# An antibody Fv against a Bacillus copper-binding helix bundle

A lone phenylalanine stands out among the largely polar and charged residues of this site on a four-helix bundle copper-binding protein from Bacillus. All structures and binding effects here come from computation, and none has been tested at the bench.

Target: MEEDAGMMAECIRLDRECAEMCGFALQAMTRNSPYAEDICQLCAKVCEACGNECSLHKHDHCQLCAESCFACAEAFRKIAS

Starting Fv: VH: EVQLQQSGPELVKPGASVKVSCKASGYSFESAAIYWVKQNHGESLEWIAYIKTYFGEIFYNQKFQGKATVTLDKSSSTAFMHLNSLTSEDSAVYYCARFGYYQVFWGQGTLVTVSA VL: QAVVTQESALTTSPGETVTLTCRSSTGISIDEAVVNWVQEKPDHLFSGLIGVEGKRAPGVPARFSGSLTGDKAVLTITGAQTEDEAIYFCALIHDYRAVFGGGTKLTVL

Here is the predicted structure of the unmutated complex.
């Protein structure tokens, strides 16, 4: 029932990077950075990678993570366009 | 508009090596894992390798350890698979495939024929 | 090694509902894997049909649906059409390993 800890390491690494990037993007928007659109575009790419990685794991929380990551990716993609 | 374009067919002799390429376009290369898959003449499919394109880690099916070596070139968005010491049992169509949340995209396949 | 079993061949008629099944006999339970369905048309043309837990890939007709029932994964084609004649593979993803079924050849007459 438990996944191999080594197999989950990629998901955990991407989750952390996604969370950090999303926080940075929100801060850039709040201060009206002239680079906010570029940062949001990059954030959307990271969220997509995280979502694809999480989707490979059957666990309910991994599937919810994937769903959330793609929702975030779409939101940041709309902001950056 | 995601596309995986593979290199053309190979006709080689036993004992030779081949290198198959898979060029990705229409998406950020690092955003989804790529699998290499063998289709035997009996239509069966076997995974060869899984490539975590984000951090660059590559994992092999134990059955293909020592037979296949996968590499990446992120600057050209291309994955490569090197097959060594070819025998007639290696004659197959080889695919790269991108396993994403919404769908799996497949390359067009690369026919490798090992013939004396 | 996990073994994934599918019907080798099925025949149906246009307008009929047909179900294809996919089950794991060793190693990996269907409940523990992410299941994908893939269509192979002539000249080795592979297309993803059903991804994560019944999510239909963009552009795939609504007549295709995926589900899990007990110990098997099921692909249902409601109102089969002649263009649905193809080979259908399921793939079980568990610990990044993709284990494919042997494929079901669907004939639509």
């Amino acid at each position: 029932m438990e996944e191999d800890a080594g197999m989950m390491a990629e998901c955990i690494r991407l989750d952390r990077e996604c969370a950090e990037m999303c926080g940075f993007a929100l801060q850039a928007m709040t201060r009206n950075s002239p680079y906010a659109e570029d940062i949001c575009q990059l954030c959307a790419k990271v969220c997509e990678a995280c979502g694809n990685e999480c989707s490979l794991h059957k666990h309910d929380h991994c599937q919810l993570c994937a769903e959330s990551c793609f929702a975030c990716a779409e939101a940041f993609r709309k902001i950056a366009s | 508009e995601v596309q995986l374009q593979q290199s053309g067919p190979e006709l080689v002799k036993p004992g030779a090596s081949v290198k198959v390429s898979c060029k990705a376009s229409g998406y950020s290369f690092e955003s989804a894992a790529i699998y290499w898959v063998k289709q035997n003449h009996g239509e069966s499919l076997e995974w060869i390798a899984y490539i975590k394109t984000y951090f660059g880690e590559i994992f092999y099916n134990q059955k293909f350890q020592g037979k296949a070596t996968v590499t990446l070139d992120k600057s050209s968005s291309t994955a490569f698979m090197h097959l060594n010491s070819l025998t007639s049992e290696d004659s197959a169509v080889y695919y790269c495939a991108r396993f994403g949340y919404y769908q799996v995209f497949w390359g067009q396949g690369t026919l490798v024929t090992v013939s004396a | 090694q996990a073994v994934v079993t599918q019907e080798s061949a099925l025949t149906t008629s246009p307008g009929e509902t047909v179900t294809l099944t996919c089950r794991s006999s060793t190693g990996i339970s269907i409940d523990e894997a992410v299941v994908n369905w893939v269509q192979e048309k002539p000249d080795h043309l592979f297309s993803g049909l059903i991804g994560v837990e019944g999510k239909r890939a963009p552009g795939v007709p609504a007549r295709f649906s995926g589900s899990l029932t007990g110990d098997k994964a099921v692909l249902t084609i409601t109102g089969a059409q002649t263009e649905d004649e193809a080979i259908y593979f399921c793939a079980l993803i568990h610990d990044y390993r993709a284990v494919f079924g042997g494929g079901t050849k669907l004939t639509v007459l």

H: and L: mark the binder's heavy and light chains, and unprefixed numbered residues belong to the target. Numbering is sequential along each chain. Each trial edits the parent, the best design so far, which stays in place unless a replacement is noted.

## CDR-H3 and the surrounding loops

Trial 1 is H:Gly100Tyr/L:Asp31Asn/L:Arg97Asn. The glycine grazes Asn52, the aspartate grazes Lys58, and the arginine has no steady contact. Against the target, these edits make for a better predicted binder, which becomes the parent. H:Tyr100 hydrogen-bonds to Glu48 and rests against it and Phe70. Neither light-chain edit adds a contact, so the ring is the likeliest contributor, though it is not tested alone.

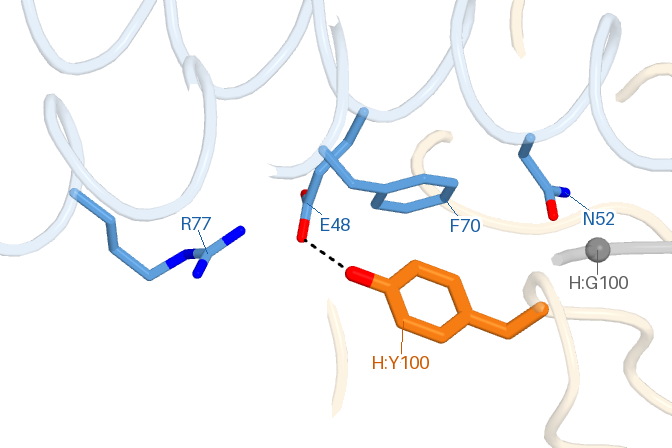
H:Gly100Tyr near Glu48, Asn52 and Phe70, with the old side chain gray, the new one orange and target residues blue. Dashes in these pictures mark polar contacts in a single prediction; a bond that most other predictions lack is treated as absent in the text.

Trial 2, H:Tyr35Phe/H:Tyr100Ser, changes a tyrosine that brushes Leu56 and the ring on Glu48 and Phe70. A quick pass on the models suggests the pair hurts binding. H:Phe35 has no steady contact, and H:Ser100 only skims Asn52. Serine keeps a hydroxyl but probably lacks the reach to use it on Glu48.

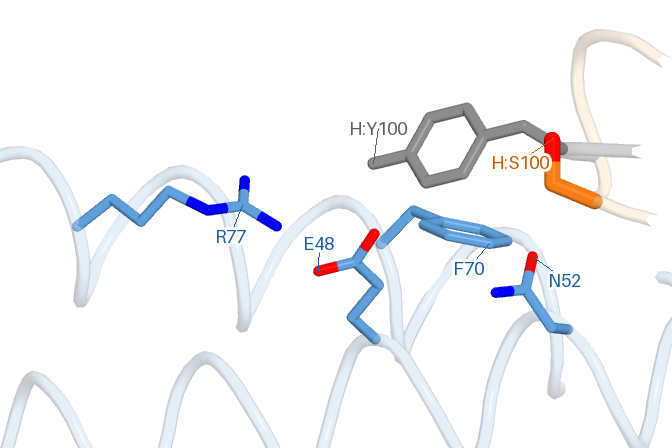
H:Tyr100Ser with Glu48, Asn52 and Phe70.

Trial 3 is H:Tyr35Phe/H:Tyr50Lys/H:Phe55Tyr. H:Tyr35 brushes Leu56, H:Tyr50 bonds to Glu53 and leans on Leu56, and H:Phe55 meets Leu14 and Ala49. The variant's predicted affinity probably sinks below the parent's. H:Tyr55 bonds to Glu17 and lies against Glu10, Arg13 and Leu14, but the other two positions hold nothing. Losing the ring at H:50 may outweigh that gain.

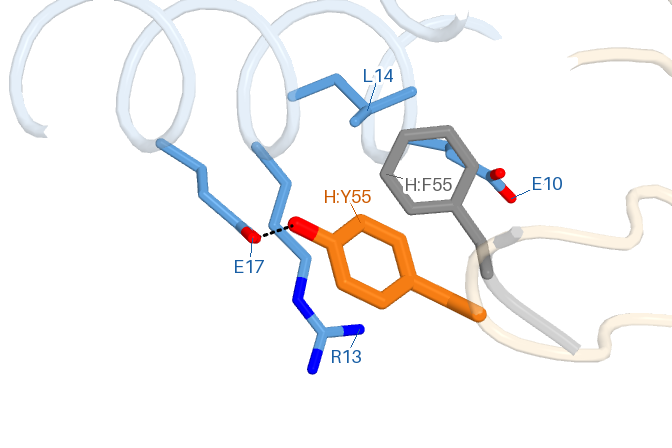
H:Phe55Tyr with Glu10, Arg13, Leu14 and Glu17, the old binder overlaid on the new pose.

Trial 4 is H:Tyr35Ser/L:Asn31Asp/L:Val34Ile. The tyrosine and asparagine brush Leu56 and Lys58 respectively, while the valine touches Leu56, His57 and Lys58. Carrying these edits, the binder is predicted to bind worse than the parent. L:Ile34 misses His57, H:Ser35 makes no steady contact, and L:Ile93 leaves Leu56. Packing around Leu56 may have loosened.

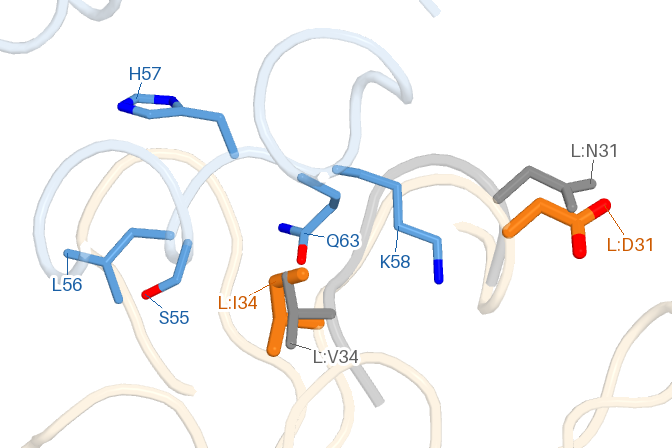
L:Val34Ile and L:Asn31Asp beside Leu56, His57 and Lys58.

Trial 5, H:Tyr100Leu/L:Glu32Leu, replaces the ring on Glu48 and Phe70 and a glutamate at the fringe of Lys58. The pair makes for a worse binder in the model. H:Leu100 only grazes Glu48 and Asn52, and L:Leu32 stays peripheral. Hydrophobic bulk alone seems a poor substitute for the long, flat ring.

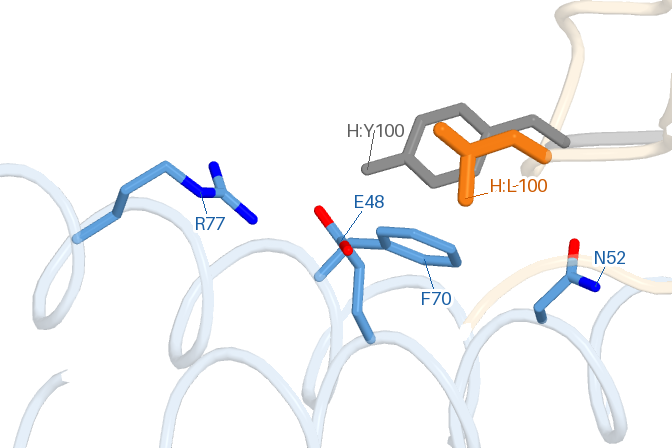
H:Tyr100Leu with Glu48, Asn52 and Phe70.

Trial 6 is H:Ala33Asp/H:Tyr100Gly/H:Tyr101Arg. The alanine skims Asn52, H:Tyr100 holds Glu48 and Phe70, and H:Tyr101 touches Ser55 and Phe70 while its backbone bonds to Asn52. On prediction, the set seems binding-neutral. H:Arg101 salt-bridges Glu48 and lies on Phe70, apparently taking over the missing ring's job. It also approaches Arg77, and H:Asp33 approaches Glu53, so like charges may offset any benefit.

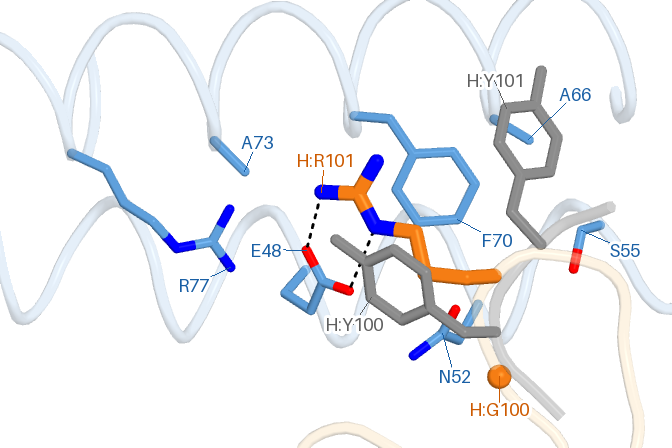
H:Tyr101Arg and H:Tyr100Gly with Glu48, Asn52, Phe70 and Arg77.

Trial 7, H:Tyr100Phe/L:Ile93Trp, removes the hydroxyl bonded to Glu48 and enlarges a residue touching Leu56. Computed affinity probably stays level with the parent's. H:Phe100 still covers Glu48 and Phe70, L:Trp93 meets Leu56, and H:Ser31 picks up a bond to Glu48. The ring appears to matter more than its hydroxyl.

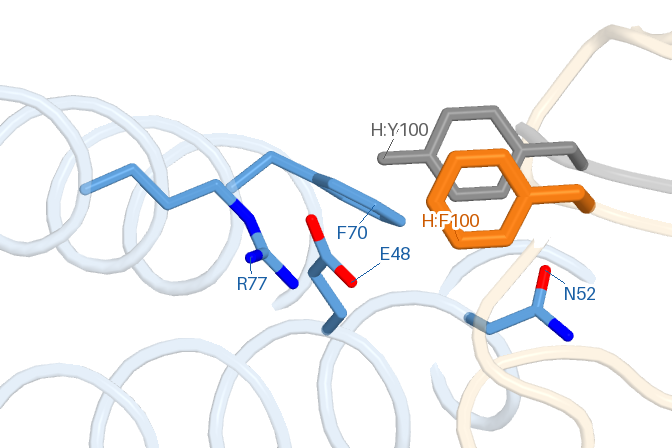
H:Tyr100Phe with Glu48, Asn52 and Phe70.

## The stretch from Asn52 to His57

Trial 8 is H:Tyr50Arg/H:Phe55Leu/L:Tyr96Leu. Both tyrosines bond to Glu53 and touch Leu56, L:Tyr96 also meets His57, and the phenylalanine contacts Leu14 and Ala49. With these edits, the binder is expected to bind far worse than the parent. H:Arg50 salt-bridges Glu53, but L:Leu96 keeps only His57 and H:Leu55 loses contact. The new ion pair apparently cannot make up for the lost aromatic packing.

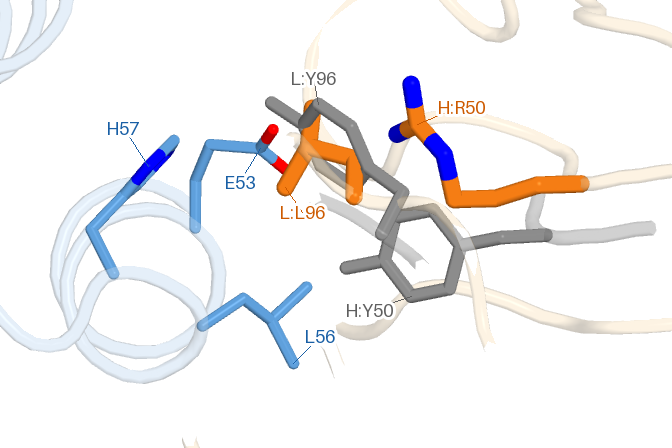
L:Tyr96Leu and H:Tyr50Arg with Glu53, Leu56 and His57.

Trial 9 is H:Glu30Asp/H:Phe99Arg/L:Asn31Asp. The glutamate salt-bridges Lys45, the phenylalanine touches Leu56 and bonds through its backbone to Asn52, and the asparagine grazes Lys58. These edits yield a better predicted binder and the new parent. H:Asp30 keeps the salt bridge. H:Arg99 bonds to Ser55 and the Asn52 backbone while still touching Leu56, and H:Tyr101 gains Ala66 and Glu67. Arginine plausibly suits this spot by combining a long stem with hydrogen-bond donors, though its share is not isolated.

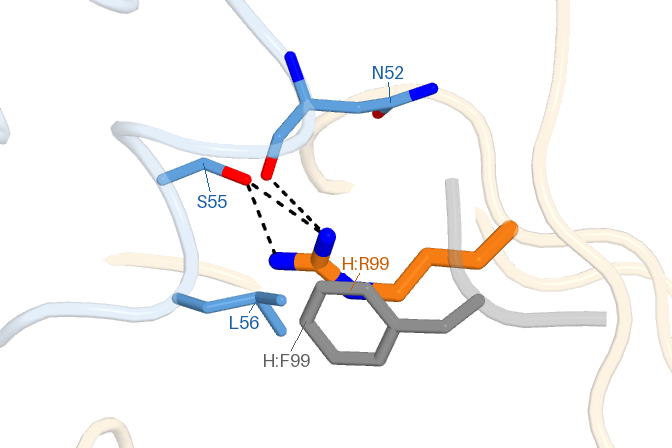
H:Phe99Arg with Asn52, Ser55 and Leu56.

Trial 10 is H:Ser31Tyr/H:Arg99Leu/H:Tyr100His. The serine skims Glu48, Asn52 and Arg77, the arginine engages Asn52, Ser55 and Leu56, and the tyrosine holds Glu48 and Phe70. In the model, the combination seems to hurt binding. The pose shifts, and H:Tyr31 finds no steady partner. H:Leu99 packs without hydrogen bonds, while H:His100 keeps Glu48 but misses Phe70. Either loss could contribute.

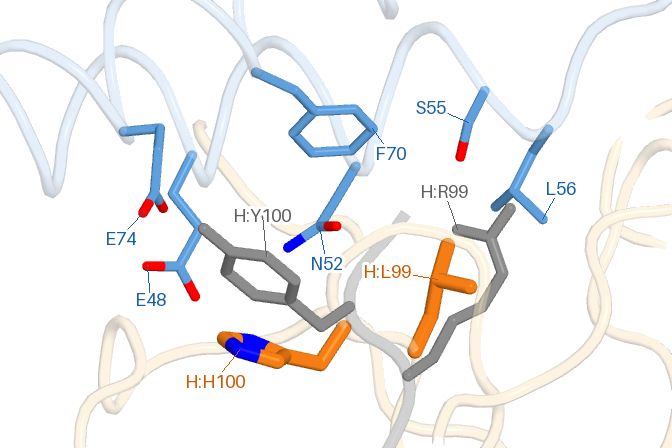
H:Arg99Leu and H:Tyr100His with Glu48, Asn52, Ser55, Leu56 and Phe70.

## The Phe70 helix and the edges of the site

Trial 11, H:Tyr50Phe/H:Tyr101Ile, changes a ring on Leu56 and one spanning Ser55, Ala66, Glu67 and Phe70. Predicted affinity probably falls far below the parent's. H:Phe50 keeps Leu56. H:Ile101 retains its backbone bond to Asn52 but packs only against Phe70, suggesting that a short, branched side chain cannot cover this broad patch.

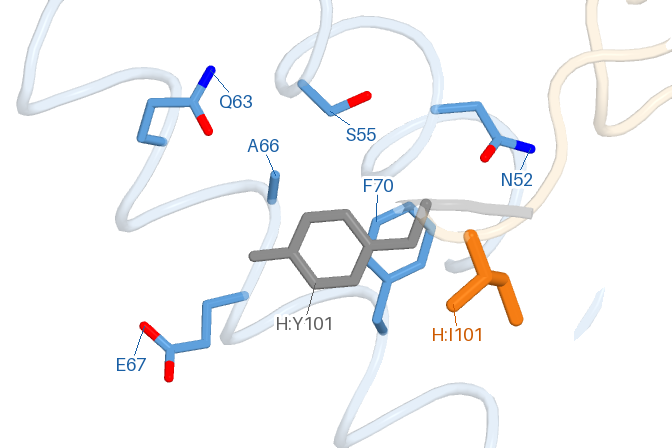
H:Tyr101Ile with Ser55, Ala66, Glu67 and Phe70.

Trial 12 is H:Tyr54Phe/L:His94Tyr. The tyrosine lies against Lys45 and Ala49, and the histidine has no steady contact. Carrying both edits, the binder is predicted to bind better and becomes the parent. H:Phe54 keeps Lys45, while L:Tyr94 reaches Met7. Aromatic rings pack well with methionine, which may explain the gain, although the two edits are not separated.

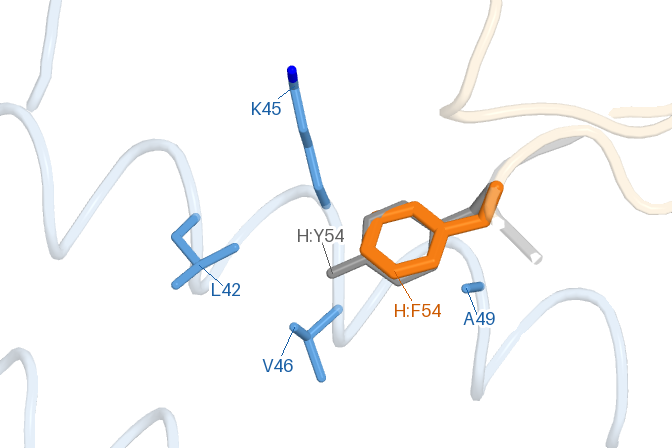
H:Tyr54Phe with Leu42, Lys45, Val46 and Ala49.

Trial 13, H:Ala32Leu/L:Val52Ser, alters an alanine just touching Asn52 and a valine just touching Ser55 and Gln63. The pair makes for a worse computed binder. L:Ser52 bonds to Gln63, but H:Leu32 makes no steady contact and H:Arg99 loses its bonds to Asn52 and the Ser55 backbone. The larger leucine may disturb CDR-H3 indirectly.

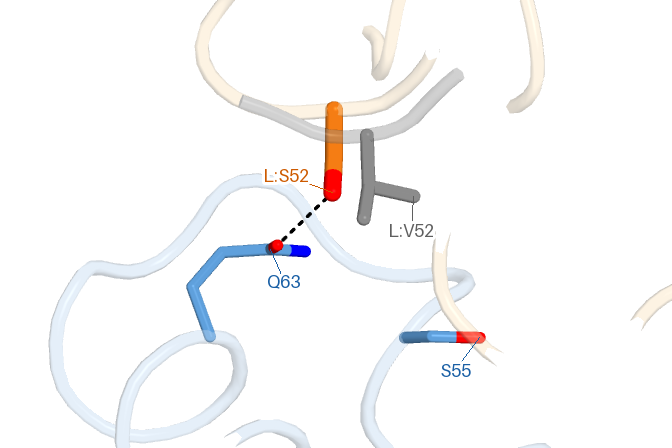
L:Val52Ser with Ser55 and Gln63.

## Around Asn52 and Glu53

Trial 14 is H:Ala32Ser/H:Arg99Phe/H:Tyr100Phe. The alanine grazes Asn52, the arginine bonds to Asn52 and Ser55 and touches Leu56, and the tyrosine holds Glu48 and Phe70. The models suggest this set hurts binding badly. H:Ser32 still grazes Asn52 and H:Phe100 keeps its packing, but H:Phe99 has no steady contact. Since H:Phe100 was tolerated in trial 7, the lost arginine is the main suspect.

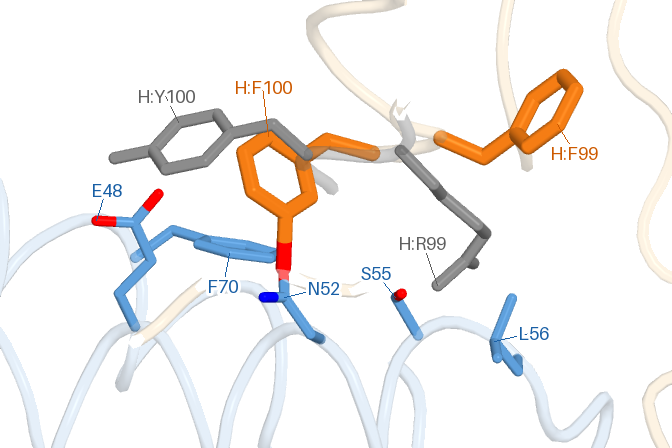
H:Tyr100Phe and H:Arg99Phe with Glu48, Asn52, Ser55, Leu56 and Phe70.

Trial 15, H:Lys52Tyr/L:Ala33Leu, replaces a lysine salt-bridged to Glu53 and an alanine skimming Lys58. Expected affinity probably drops far below the parent's. H:Tyr52 packs against Glu53 and bonds to its side chain and backbone, while L:Leu33 stays peripheral. H:Arg99 loses its backbone bond to Asn52. Neutral hydrogen bonds may be a poor replacement for positive charge on this acidic patch.

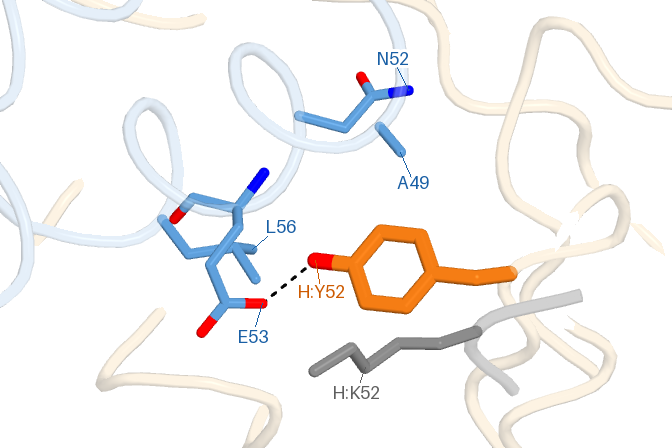
H:Lys52Tyr with Asn52, Glu53 and Leu56.

## The CDR-H3 rings and their neighbors

Trial 16 is H:Asp30Pro/H:Tyr100Leu/H:Tyr101Leu. The aspartate pairs with Lys45, and the tyrosines together cover Glu48, Ser55, Ala66, Glu67 and Phe70. With these edits, the binder is predicted to bind far worse. The pose shifts and the salt bridge disappears. H:Leu100 packs only against Glu48 and H:Leu101 only against Phe70, while H:Arg99 loses its bonds to the target backbone. Several anchors seem to weaken at once.

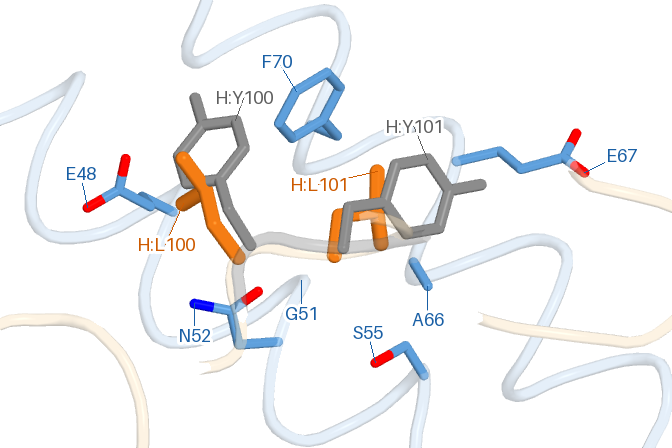
H:Tyr101Leu and H:Tyr100Leu with Glu48, Ser55, Ala66, Glu67 and Phe70.

Trial 17 is H:Tyr100Phe/L:Glu53Asn/L:Tyr94His. H:Tyr100 holds Glu48 and Phe70, L:Glu53 touches Gln63, and L:Tyr94 touches Met7. The result is a worse predicted binder. H:Phe100 keeps its packing and L:Asn53 bonds to Gln63, but L:His94 loses Met7 and H:Tyr101 leaves Ala66 and Glu67. This fits a useful role for the Met7 contact without proving it.

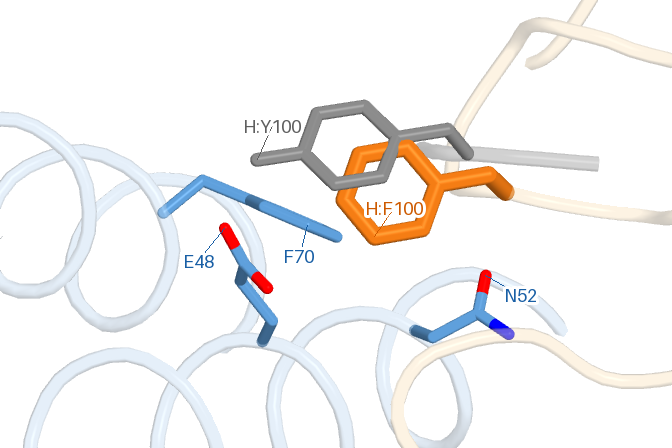
H:Tyr100Phe with Glu48, Asn52 and Phe70.

## What the target wants

The best design comes from trial 12 and is predicted to bind far better than the start, with a confidently modeled interface. It carries H:Glu30Asp/H:Tyr54Phe/H:Phe99Arg/H:Gly100Tyr and L:His94Tyr/L:Arg97Asn, with L:31 back at its original aspartate.

Final Fv: VH: EVQLQQSGPELVKPGASVKVSCKASGYSFDSAAIYWVKQNHGESLEWIAYIKTFFGEIFYNQKFQGKATVTLDKSSSTAFMHLNSLTSEDSAVYYCARRYYYQVFWGQGTLVTVSA VL: QAVVTQESALTTSPGETVTLTCRSSTGISIDEAVVNWVQEKPDHLFSGLIGVEGKRAPGVPARFSGSLTGDKAVLTITGAQTEDEAIYFCALIYDYNAVFGGGTKLTVL

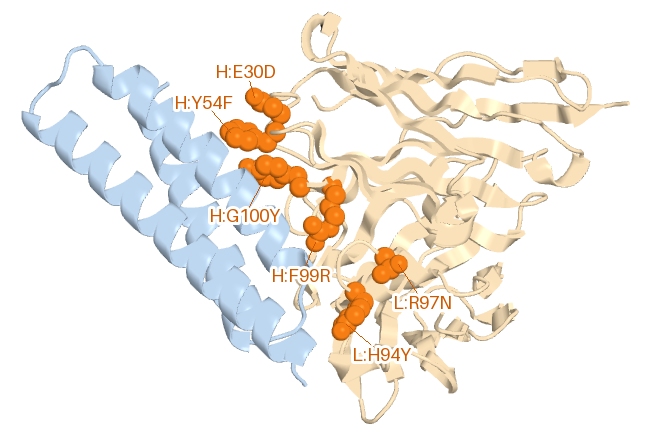
The final complex, with the target pale blue, the binder pale orange and side chains that differ from the start as orange spheres.

The predictions favor an interface centered on CDR-H3. That means arginine at H:99 to bond with Asn52 and Ser55, an aromatic ring at H:100 across Glu48 and Phe70, and tyrosine at H:101 spanning Ser55, Ala66, Glu67 and Phe70. Around this core, they favor an acid at H:30 for Lys45, lysine at H:52 for Glu53, and rings at H:50 for Leu56 and H:54 for Lys45. On the light chain, they favor tyrosine at L:94 for Met7 and at L:96 for Glu53 and Leu56.

They disfavor swapping the central rings for aliphatic side chains, or shrinking H:100 without another residue covering Glu48 and Phe70. Variants that remove the positive charge at H:52 or H:99, or trade H:Tyr50 for a basic residue, also fare worse. Because every trial combines edits, these preferences are inferences. A recurring lesson is that a new hydrogen bond at the rim, as to Glu17 or Gln63, does not appear to repay lost contacts at the center.